Q: What surface does the binder cover on this target, a Cro/CI family transcriptional regulator from Alphaproteobacteria?

The target sequence is: MKTTKSRAQEVDRYVGARIRERRIMLGLTQQQLADMIGVTYQQAHKYERGINRIAAGRLYDIAQALGVTISYFFEGLEQGGQVEMTPRQRMCLELARNFSMIQNGKHQEALSTLARSLADAS

The starting nanobody is: QWQLVESGGGLVQAGGSLRLSCTASGFTVSDSLSGWYRQTAGNEREWVAFIYANGRTFYADSVKGRFTISRDNAKNTVYLQMNSLKPEDTAVYYCATLILSRGGEFSWGQGTPVTVSS

Structure prediction before any mutation:
């Protein structure tokens, strides 16, 4: 059996969703991403929706524009492609992001200690 | 161990200029995406400018023509030259750059406050 369209379409949708997530995280519009990678707004939109399959060279350009390696777009795919997150999972990611932005090591240690203490109390 | 150290913020009158610096240690800025964001009290962090490894630059519409991002590879430093400053530019400015050893996560500086008085 040839590679099923549903598997390839599933991967295209997953990659597109990862591109969209990273673009939003960077605070960029679809037009801005399109400009950065040299495509039309419509092409950028179709890539994010998984409608247009992305050639490897174009995916490399997108990875550079978004400041990631190509592997970023495939992270989590083998774990069932969990792109949809619960509110709790989103909160965990936001915490991790904010934690990574703390430059004072004593503040990071204090927060980590508090989190451990609260987790142990449960 | 990696760090970003920002400097150059301060108080300036409208129409004036400031140059922000962001010096990286523990990784190389020339091979990555670097940029500046800013944040006013009570608002989301706003993208200002990016500089790519190949030297291309991109700017938010609100600063285009007034701000210039640049890089000195020998000093491992990214700059933001801010000219024709307006009170609306008042914010804490954050340097951000890609840390390859952390799977492509952006590393952030501590922020440098800029106040533009009218």
């Amino acid at each position: 059996m040839k590679t099923t369209k549903s598997r390839a379409q599933e991967v295209d949708r997953y990659v597109g969703a990862r591109i969209r997530e990273r673009r939003i995280m960077l605070g960029l519009t679809q037009q801005q991403l399109a400009d950065m990678i040299g495509v039309t707004y419509q092409q950028a939109h179709k890539y994010e929706r998984g409608i247009n399959r992305i050639a490897a060279g174009r995916l490399y350009d997108i990875a550079q524009a978004l400041g990631v390696t190509i592997s970023y777009f495939f992270e989590g795919l083998e774990q069932g492609g969990q792109v949809e997150m619960t509110p709790r999972q989103r909160m965990c990611l936001e915490l991790a992001r904010n934690f990574s932005m703390i430059q004072n090591g004593k503040h990071q240690e204090a927060l980590s200690t508090l989190a451990r203490s609260l987790a142990d109390a449960s | 161990q990696w760090q970003l150290v920002e400097s150059g913020g301060g108080l300036v009158q409208a129409g004036g200029s400031l140059r922000l610096s962001c010096t990286a240690s523990g990784f190389t800025v020339s091979d990555s995406l670097s940029g500046w964001y800013r944040q006013t009290a009570g608002n989301e962090r706003e993208w200002v400018a990016f500089i790519y490894a190949n030297g291309r630059t991109f700017y938010a519409d609100s600063v285009k023509g007034r701000f210039t991002i640049s890089r000195d590879n020998a000093k491992n430093t990214v700059y933001l030259q801010m000219n024709s400053l307006k009170p609306e530019d008042t914010a804490v400015y954050y340097c951000a750059t890609l840390i390859l050893s952390r799977g492509g996560e952006f590393s952030w500086g501590q922020g440098t406050p800029v106040t533009v008085s009218s």

A: It covers parts of several helices and their adjoining loops, where nonpolar side chains mix with polar groups. All structures and outcomes here are computed, so statements about binding describe the quality of a predicted interface, with no experiment behind them. Residues are numbered sequentially along each chain, without an antibody numbering scheme.

Q: Trial 1 makes the substitution F106->I in the binder's CDR3 loop. What happens?

A: It brings a large predicted gain and becomes the best design so far. The starting nanobody cannot be placed reliably on the target, whereas this variant rests I106 against target M25 and L26. Both side chains are nonpolar, so the smaller, branched isoleucine probably fits this patch better than a flat ring.

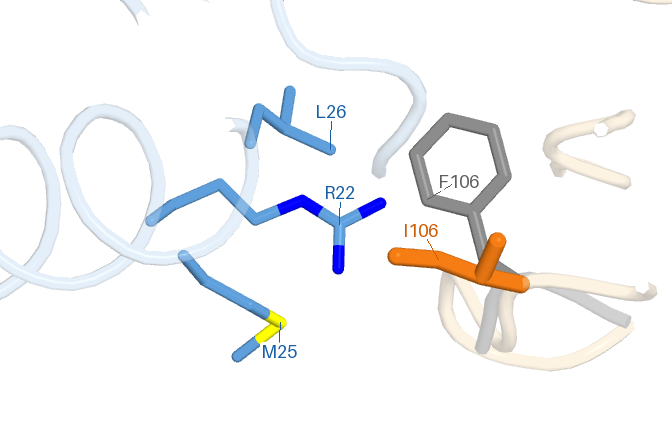
F106->I is shown with the old side chain gray, the new one orange, and target R22, M25 and L26 blue. Here and below, any dashes link polar atoms that lie close in one sampled model; the text counts only contacts that most of the models share.

Q: Trial 2 combines D31->E in CDR1, Y52->F in CDR2 and L98->A in CDR3. How does it compare?

A: It is predicted to bind better, and all three substitutions carry forward. Position 31 makes no lasting contact either way. Without its hydroxyl, residue 52 loses a hydrogen bond to the backbone of target A65, but still lies against that residue and adds target M36. A98 gives up target L26 while keeping G67, which binder L33 now also meets. No single substitution can be credited.

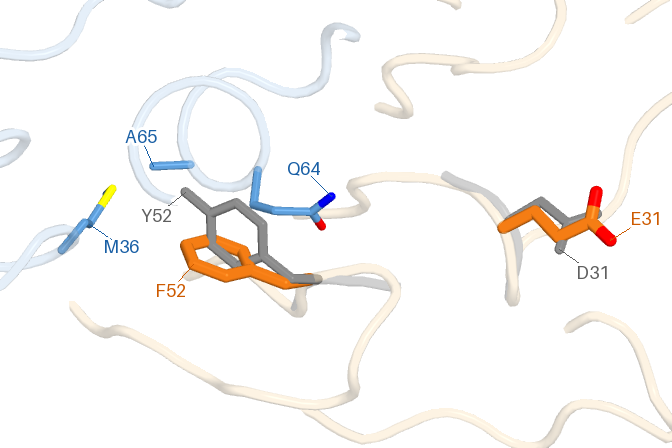
Y52->F and D31->E appear with target M36, Q64 and A65, the old binder laid onto the new pose.

Q: What about A98->Y, in CDR3, in trial 3?

A: Predicted binding is sharply reduced. Alanine sits against target G67, but with tyrosine the binder has no dependable placement. The likely reason is too little room for a large, rigid ring.

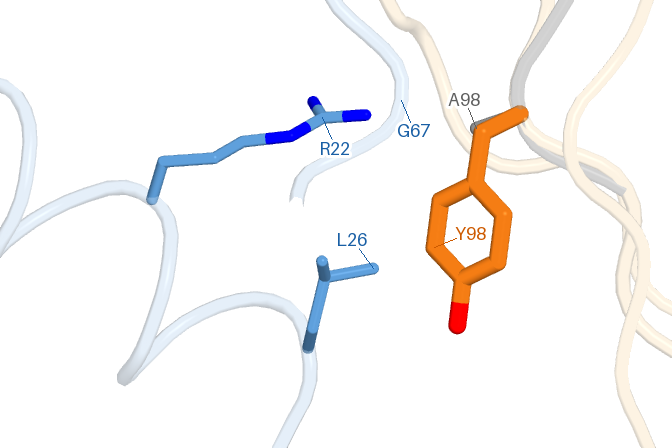
A98->Y is laid onto the earlier pose beside target R22, L26 and G67.

Q: Trial 4 pairs F52->Y with A98->I. What is the result?

A: Predicted binding is essentially unchanged, so F52 and A98 stay. Y52 regains the hydrogen bond to the backbone of target A65 and leaves M36, while I98 reaches target L26 as well as G67. Binder L100 picks up target T69, and binder L33 loses target G67. These exchanges may balance out, and position 98 seems able to hold a larger aliphatic group.

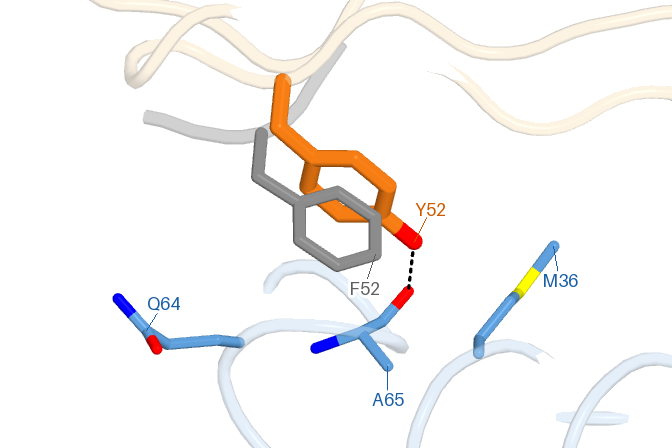
F52->Y is shown with target M36, Q64 and A65.

Q: And A53->S, in CDR2, in trial 5?

A: It is about level by the score and is not kept. Alanine has no regular partner, while the serine hydroxyl forms a hydrogen bond to target Q64. That bond may merely replace those both groups would make with water.

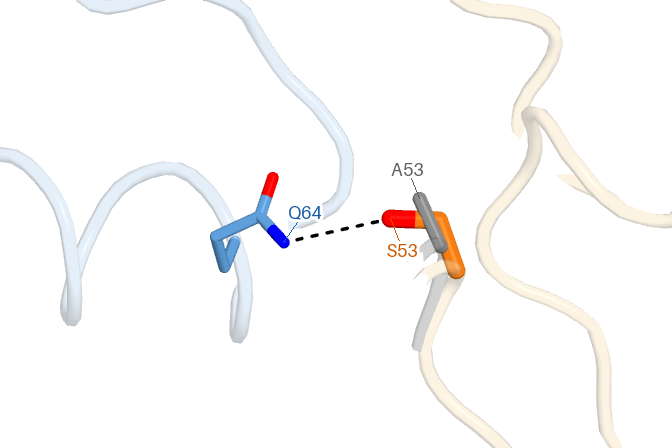
A53->S is shown with target Q64.

Q: Trial 6 makes L100->G in CDR3. How does it fare?

A: The variant is far inferior by the score. Leucine covers G67 and V68 in a target loop, whereas glycine holds no contact, and binder A98 also loses target G67. Removing the side chain probably costs nonpolar packing and may loosen CDR3.

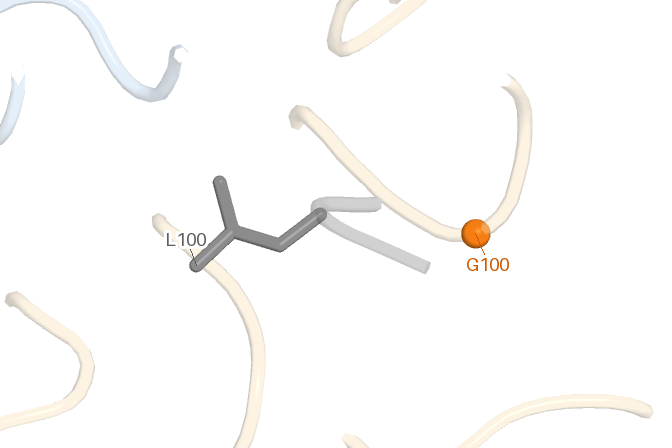
L100->G appears with the old binder laid onto the new pose and no target residue close enough to draw.

Q: Trial 7 changes all three CDRs, with L33->Y, F50->Y and I106->T. What follows?

A: A large predicted loss follows. Beforehand, L33 meets target L66 and G67, F50 meets target L28 and M36, and I106 meets target M25 and L26. Afterward, no convincing complex emerges. Each substitution adds a hydroxyl at a largely nonpolar contact, which may be costly, but their effects cannot be separated.

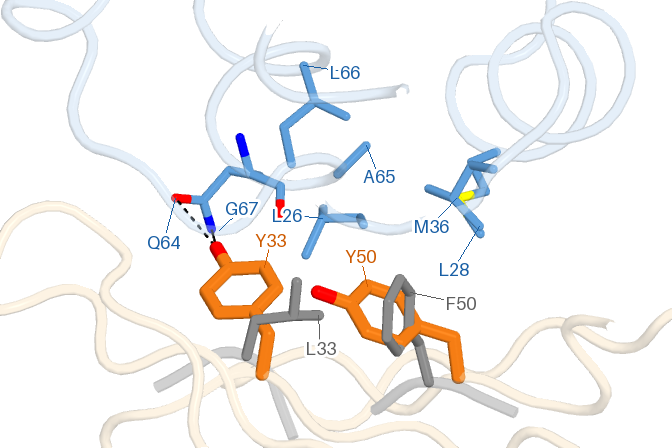
F50->Y and L33->Y are shown with target L26, L28, M36, Q64, A65, L66 and G67.

Q: What do G103->I and G104->Q do in CDR3 in trial 8?

A: The design is predicted to bind much worse. G103 grazes target V68 and Y72, and I103 loses that touch. Q104 keeps glycine's backbone hydrogen bond to target R22, lies against V68 and Y72, and bonds to T69. However, the binder shifts, and its framework residues R45 and W108 lose target M101 and S100, respectively. The local additions seem to come at the expense of the wider fit.

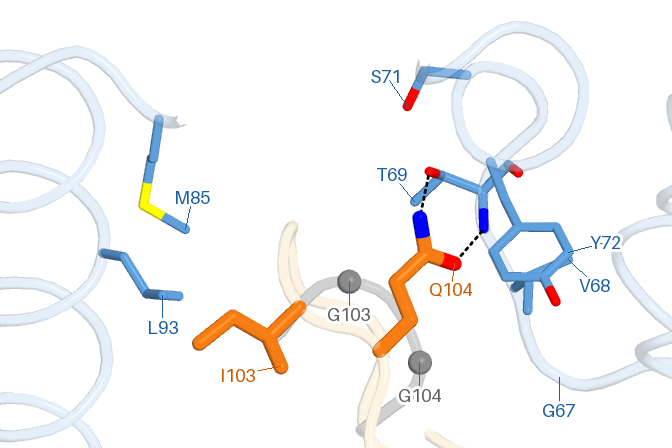
G104->Q and G103->I appear with target G67, V68, T69, S71, Y72, M85 and L93, the old binder laid onto the new pose.

Q: Trial 9 has F50->L in CDR2, with L100->I and I106->T in CDR3. Where does it land?

A: It is far inferior by the score. The original residues cover target L28 and M36, G67 and V68, and M25 and L26, respectively, while the variant has no trustworthy placement. Altered shape at 50 or 100 could matter, as could the smaller, more polar threonine, which it shares with trial 7.

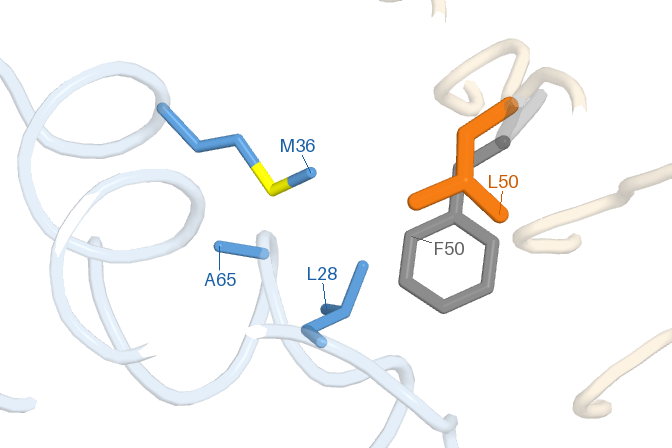
F50->L is shown with target L28, M36 and A65.

Q: Trial 10 makes F58->V alone, in CDR2. What is predicted?

A: Predicted binding is greatly reduced. The phenylalanine ring lies across target D35 and M36, and with valine the binder's position becomes uncertain. A short, branched side chain probably cannot span the distance to that helix.

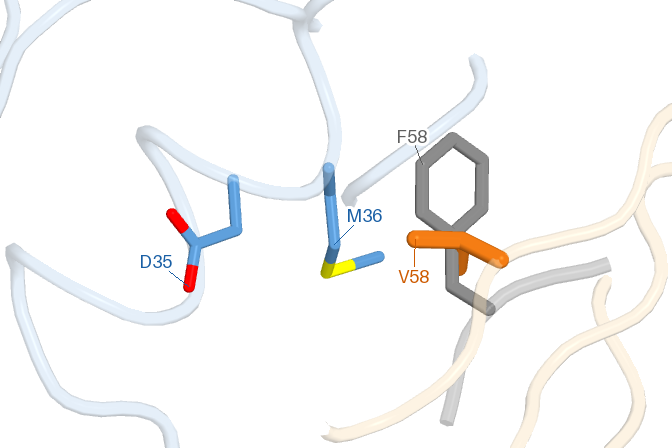
F58->V is shown with target D35 and M36.

Q: How about trial 11, with F52->G in CDR2 and G103->N and G104->P in CDR3?

A: It is predicted to bind worse. Position 52 loses target M36 and A65, and position 103 loses its faint contacts. Proline, which has no backbone NH, only brushes target R22 where glycine makes a hydrogen bond. Binder A98 also leaves target G67. Binder F50 and F58 gain target L26 and A65, respectively, apparently without making up the difference.

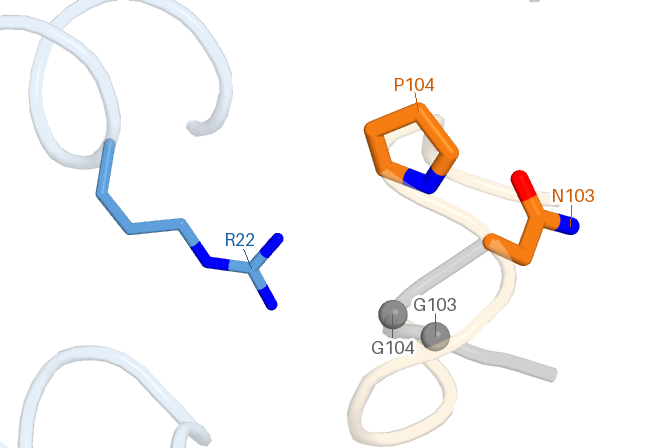
G104->P and G103->N appear with target R22, the old binder laid onto the new pose.

Q: Trial 12 stays within CDR2, with F50->V and F58->Y. What comes of it?

A: The result is a large predicted loss. V50 no longer reaches target L28 and only skims M36, which binder F52 also loses. Y58 retains target D35 and M36 and adds a hydrogen bond to the M36 backbone. Lost packing at position 50 is the likelier cause, though it is not isolated.

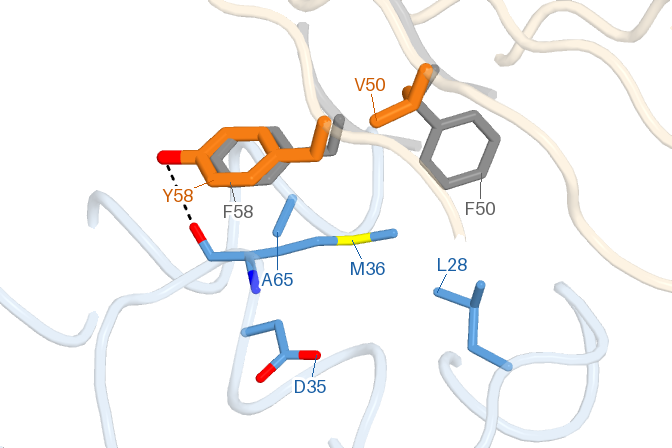
F58->Y and F50->V are shown with target L28, D35, M36 and A65.

Q: And F58->H in trial 13?

A: Predicted binding is about unchanged, and F58 stays. Histidine gives up target D35, but remains against M36 and forms a hydrogen bond to its backbone. Set beside the valine result, this suggests that a flat ring with enough reach suits the position, even a polar one.

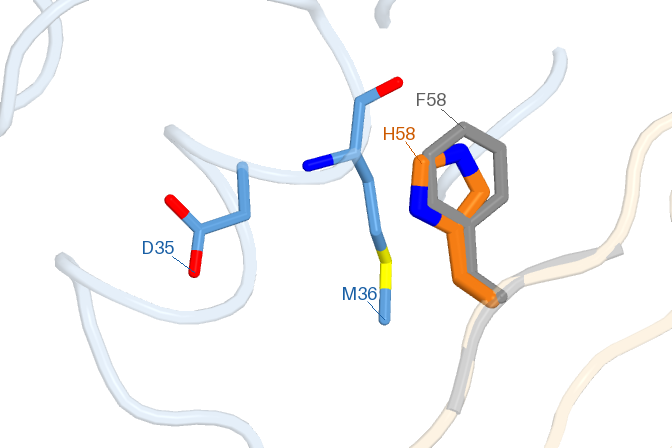
F58->H is shown with target D35 and M36.

Q: Trial 14 joins R56->K and F58->Y in CDR2 with G104->Y in CDR3. How does it do?

A: It is predicted to bind far worse. K56 loses arginine's slight touch on target M36, while Y58 bonds to the M36 backbone and leaves D35. Y104 keeps the bond to target R22 and adds V68, Y72 and a hydrogen bond to T69. Meanwhile, binder F52 trades target M36 for Q64, and binder A98 loses target G67. Bulk at 104 may disturb the fit, but the contacts do not clearly explain so large a drop.

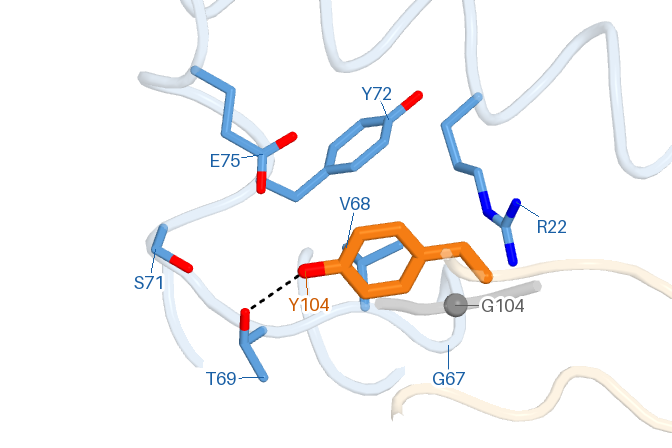
G104->Y is shown with target R22, G67, V68, T69, S71, Y72 and E75.

Q: What does trial 15 give, with G104->K and I106->S in CDR3?

A: It gives a large predicted loss. G104 bonds to target R22 and I106 covers target M25 and L26, but the variant finds no reliable arrangement. Serine may be too small and polar for that patch, and lysine could bring positive charge near the target arginine.

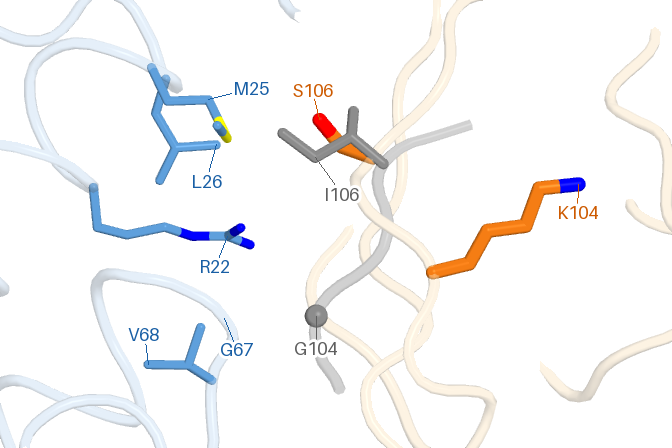
I106->S and G104->K are laid onto the earlier pose beside target R22, M25, L26, G67 and V68.

Q: Trial 16 makes A98->H and I106->Q in the same loop. What happens?

A: Predicted binding is strongly reduced. A98 meets target G67 and I106 meets target M25 and L26, whereas the new complex is too uncertain to assign contacts. Histidine may crowd the site, as tyrosine seems to, and glutamine puts an amide on a nonpolar patch. Either could be responsible.

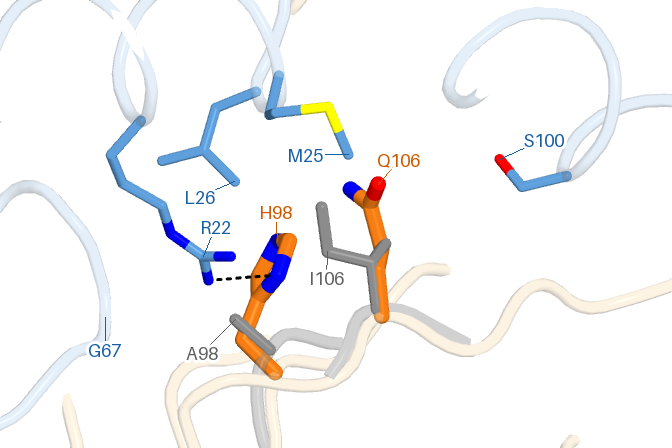
I106->Q and A98->H are shown with target R22, M25, L26, G67 and S100.

Q: And trial 17, with R56->T in CDR2 plus G103->A and G104->D in CDR3?

A: This variant is far inferior by the score. The old residues offer only light touches and the backbone bond from G104 to target R22, yet their replacements leave the binder without a credible placement. The glycines may allow a loop shape that other residues resist, although position 56 could contribute.

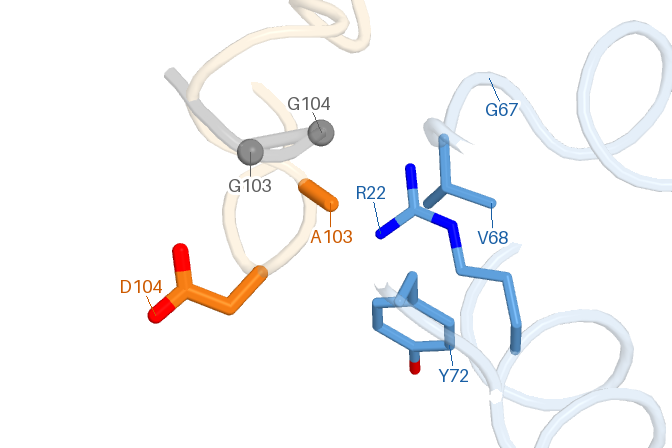
G103->A and G104->D are laid onto the earlier pose beside target R22, G67, V68 and Y72.

Q: Trial 18 pairs S32->Q in CDR1 with F52->Y in CDR2. How does it compare?

A: Predicted binding is improved, and both substitutions are kept. Binder position 32 has no persistent contact before or after. Y52 leaves target M36, lies against Q64 and A65, and forms a hydrogen bond to the A65 backbone. Binder R56 gains a bond to the backbone of target M36, while binder I106 loses target M25. F52->Y also appears in trial 4 without a net gain, so tyrosine alone cannot take the credit.

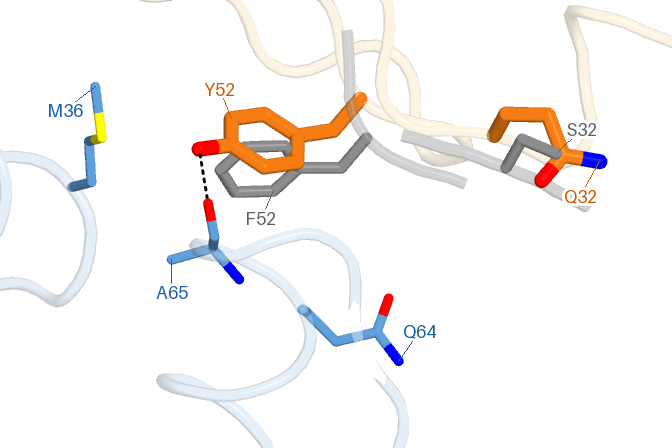
F52->Y and S32->Q are shown with target M36, Q64 and A65.

Q: Which design is best overall?

A: The design from trial 18 is, with a confidently modelled interface and far better predicted binding than the start. It carries D31->E, S32->Q, L98->A and F106->I, with position 52 back at tyrosine.

Its sequence is: QWQLVESGGGLVQAGGSLRLSCTASGFTVSEQLSGWYRQTAGNEREWVAFIYANGRTFYADSVKGRFTISRDNAKNTVYLQMNSLKPEDTAVYYCATAILSRGGEISWGQGTPVTVSS

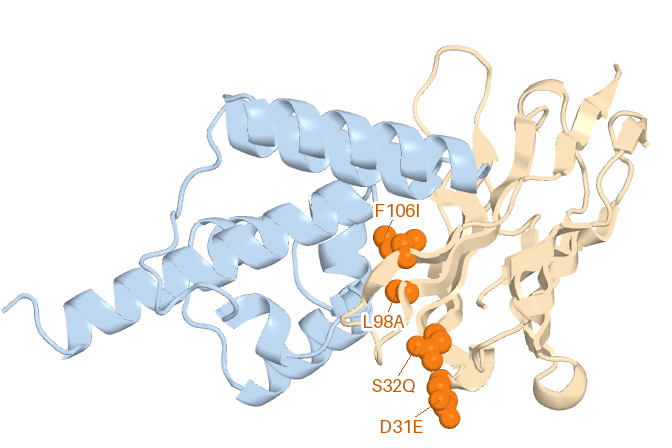
The whole final complex shows the target pale blue, the binder pale orange, and side chains that differ from the start as orange spheres.

Q: What does this target want from a binder?

A: The predictions favor well-fitted nonpolar packing, supported by hydrogen bonds to the target backbone. Single substitutions give the clearest guidance: isoleucine at binder 106 against target L26, leucine at 100 against target V68, and a ring such as phenylalanine or histidine at 58 against target M36. Position 98, beside target G67, appears to suit alanine or a larger aliphatic residue.

Combined substitutions suggest keeping binder F50 over target L28 and M36, an aromatic residue at 52 against target A65, and glycines at 103 and 104. The binder's framework also takes part, although no trial varies it: Y37 meets target L26, W47 meets target L28, Q32 and M36, R45 meets target M101, and W108 meets target S100 and M101.

The predictions disfavor rings at 98, phenylalanine at 106, valine at 58 and glycine at 100. Polar residues at 106 and replacements of the two glycines also look risky, though they occur only in combinations. An added hydrogen bond or contact brings no assured predicted gain, especially when existing packing is lost.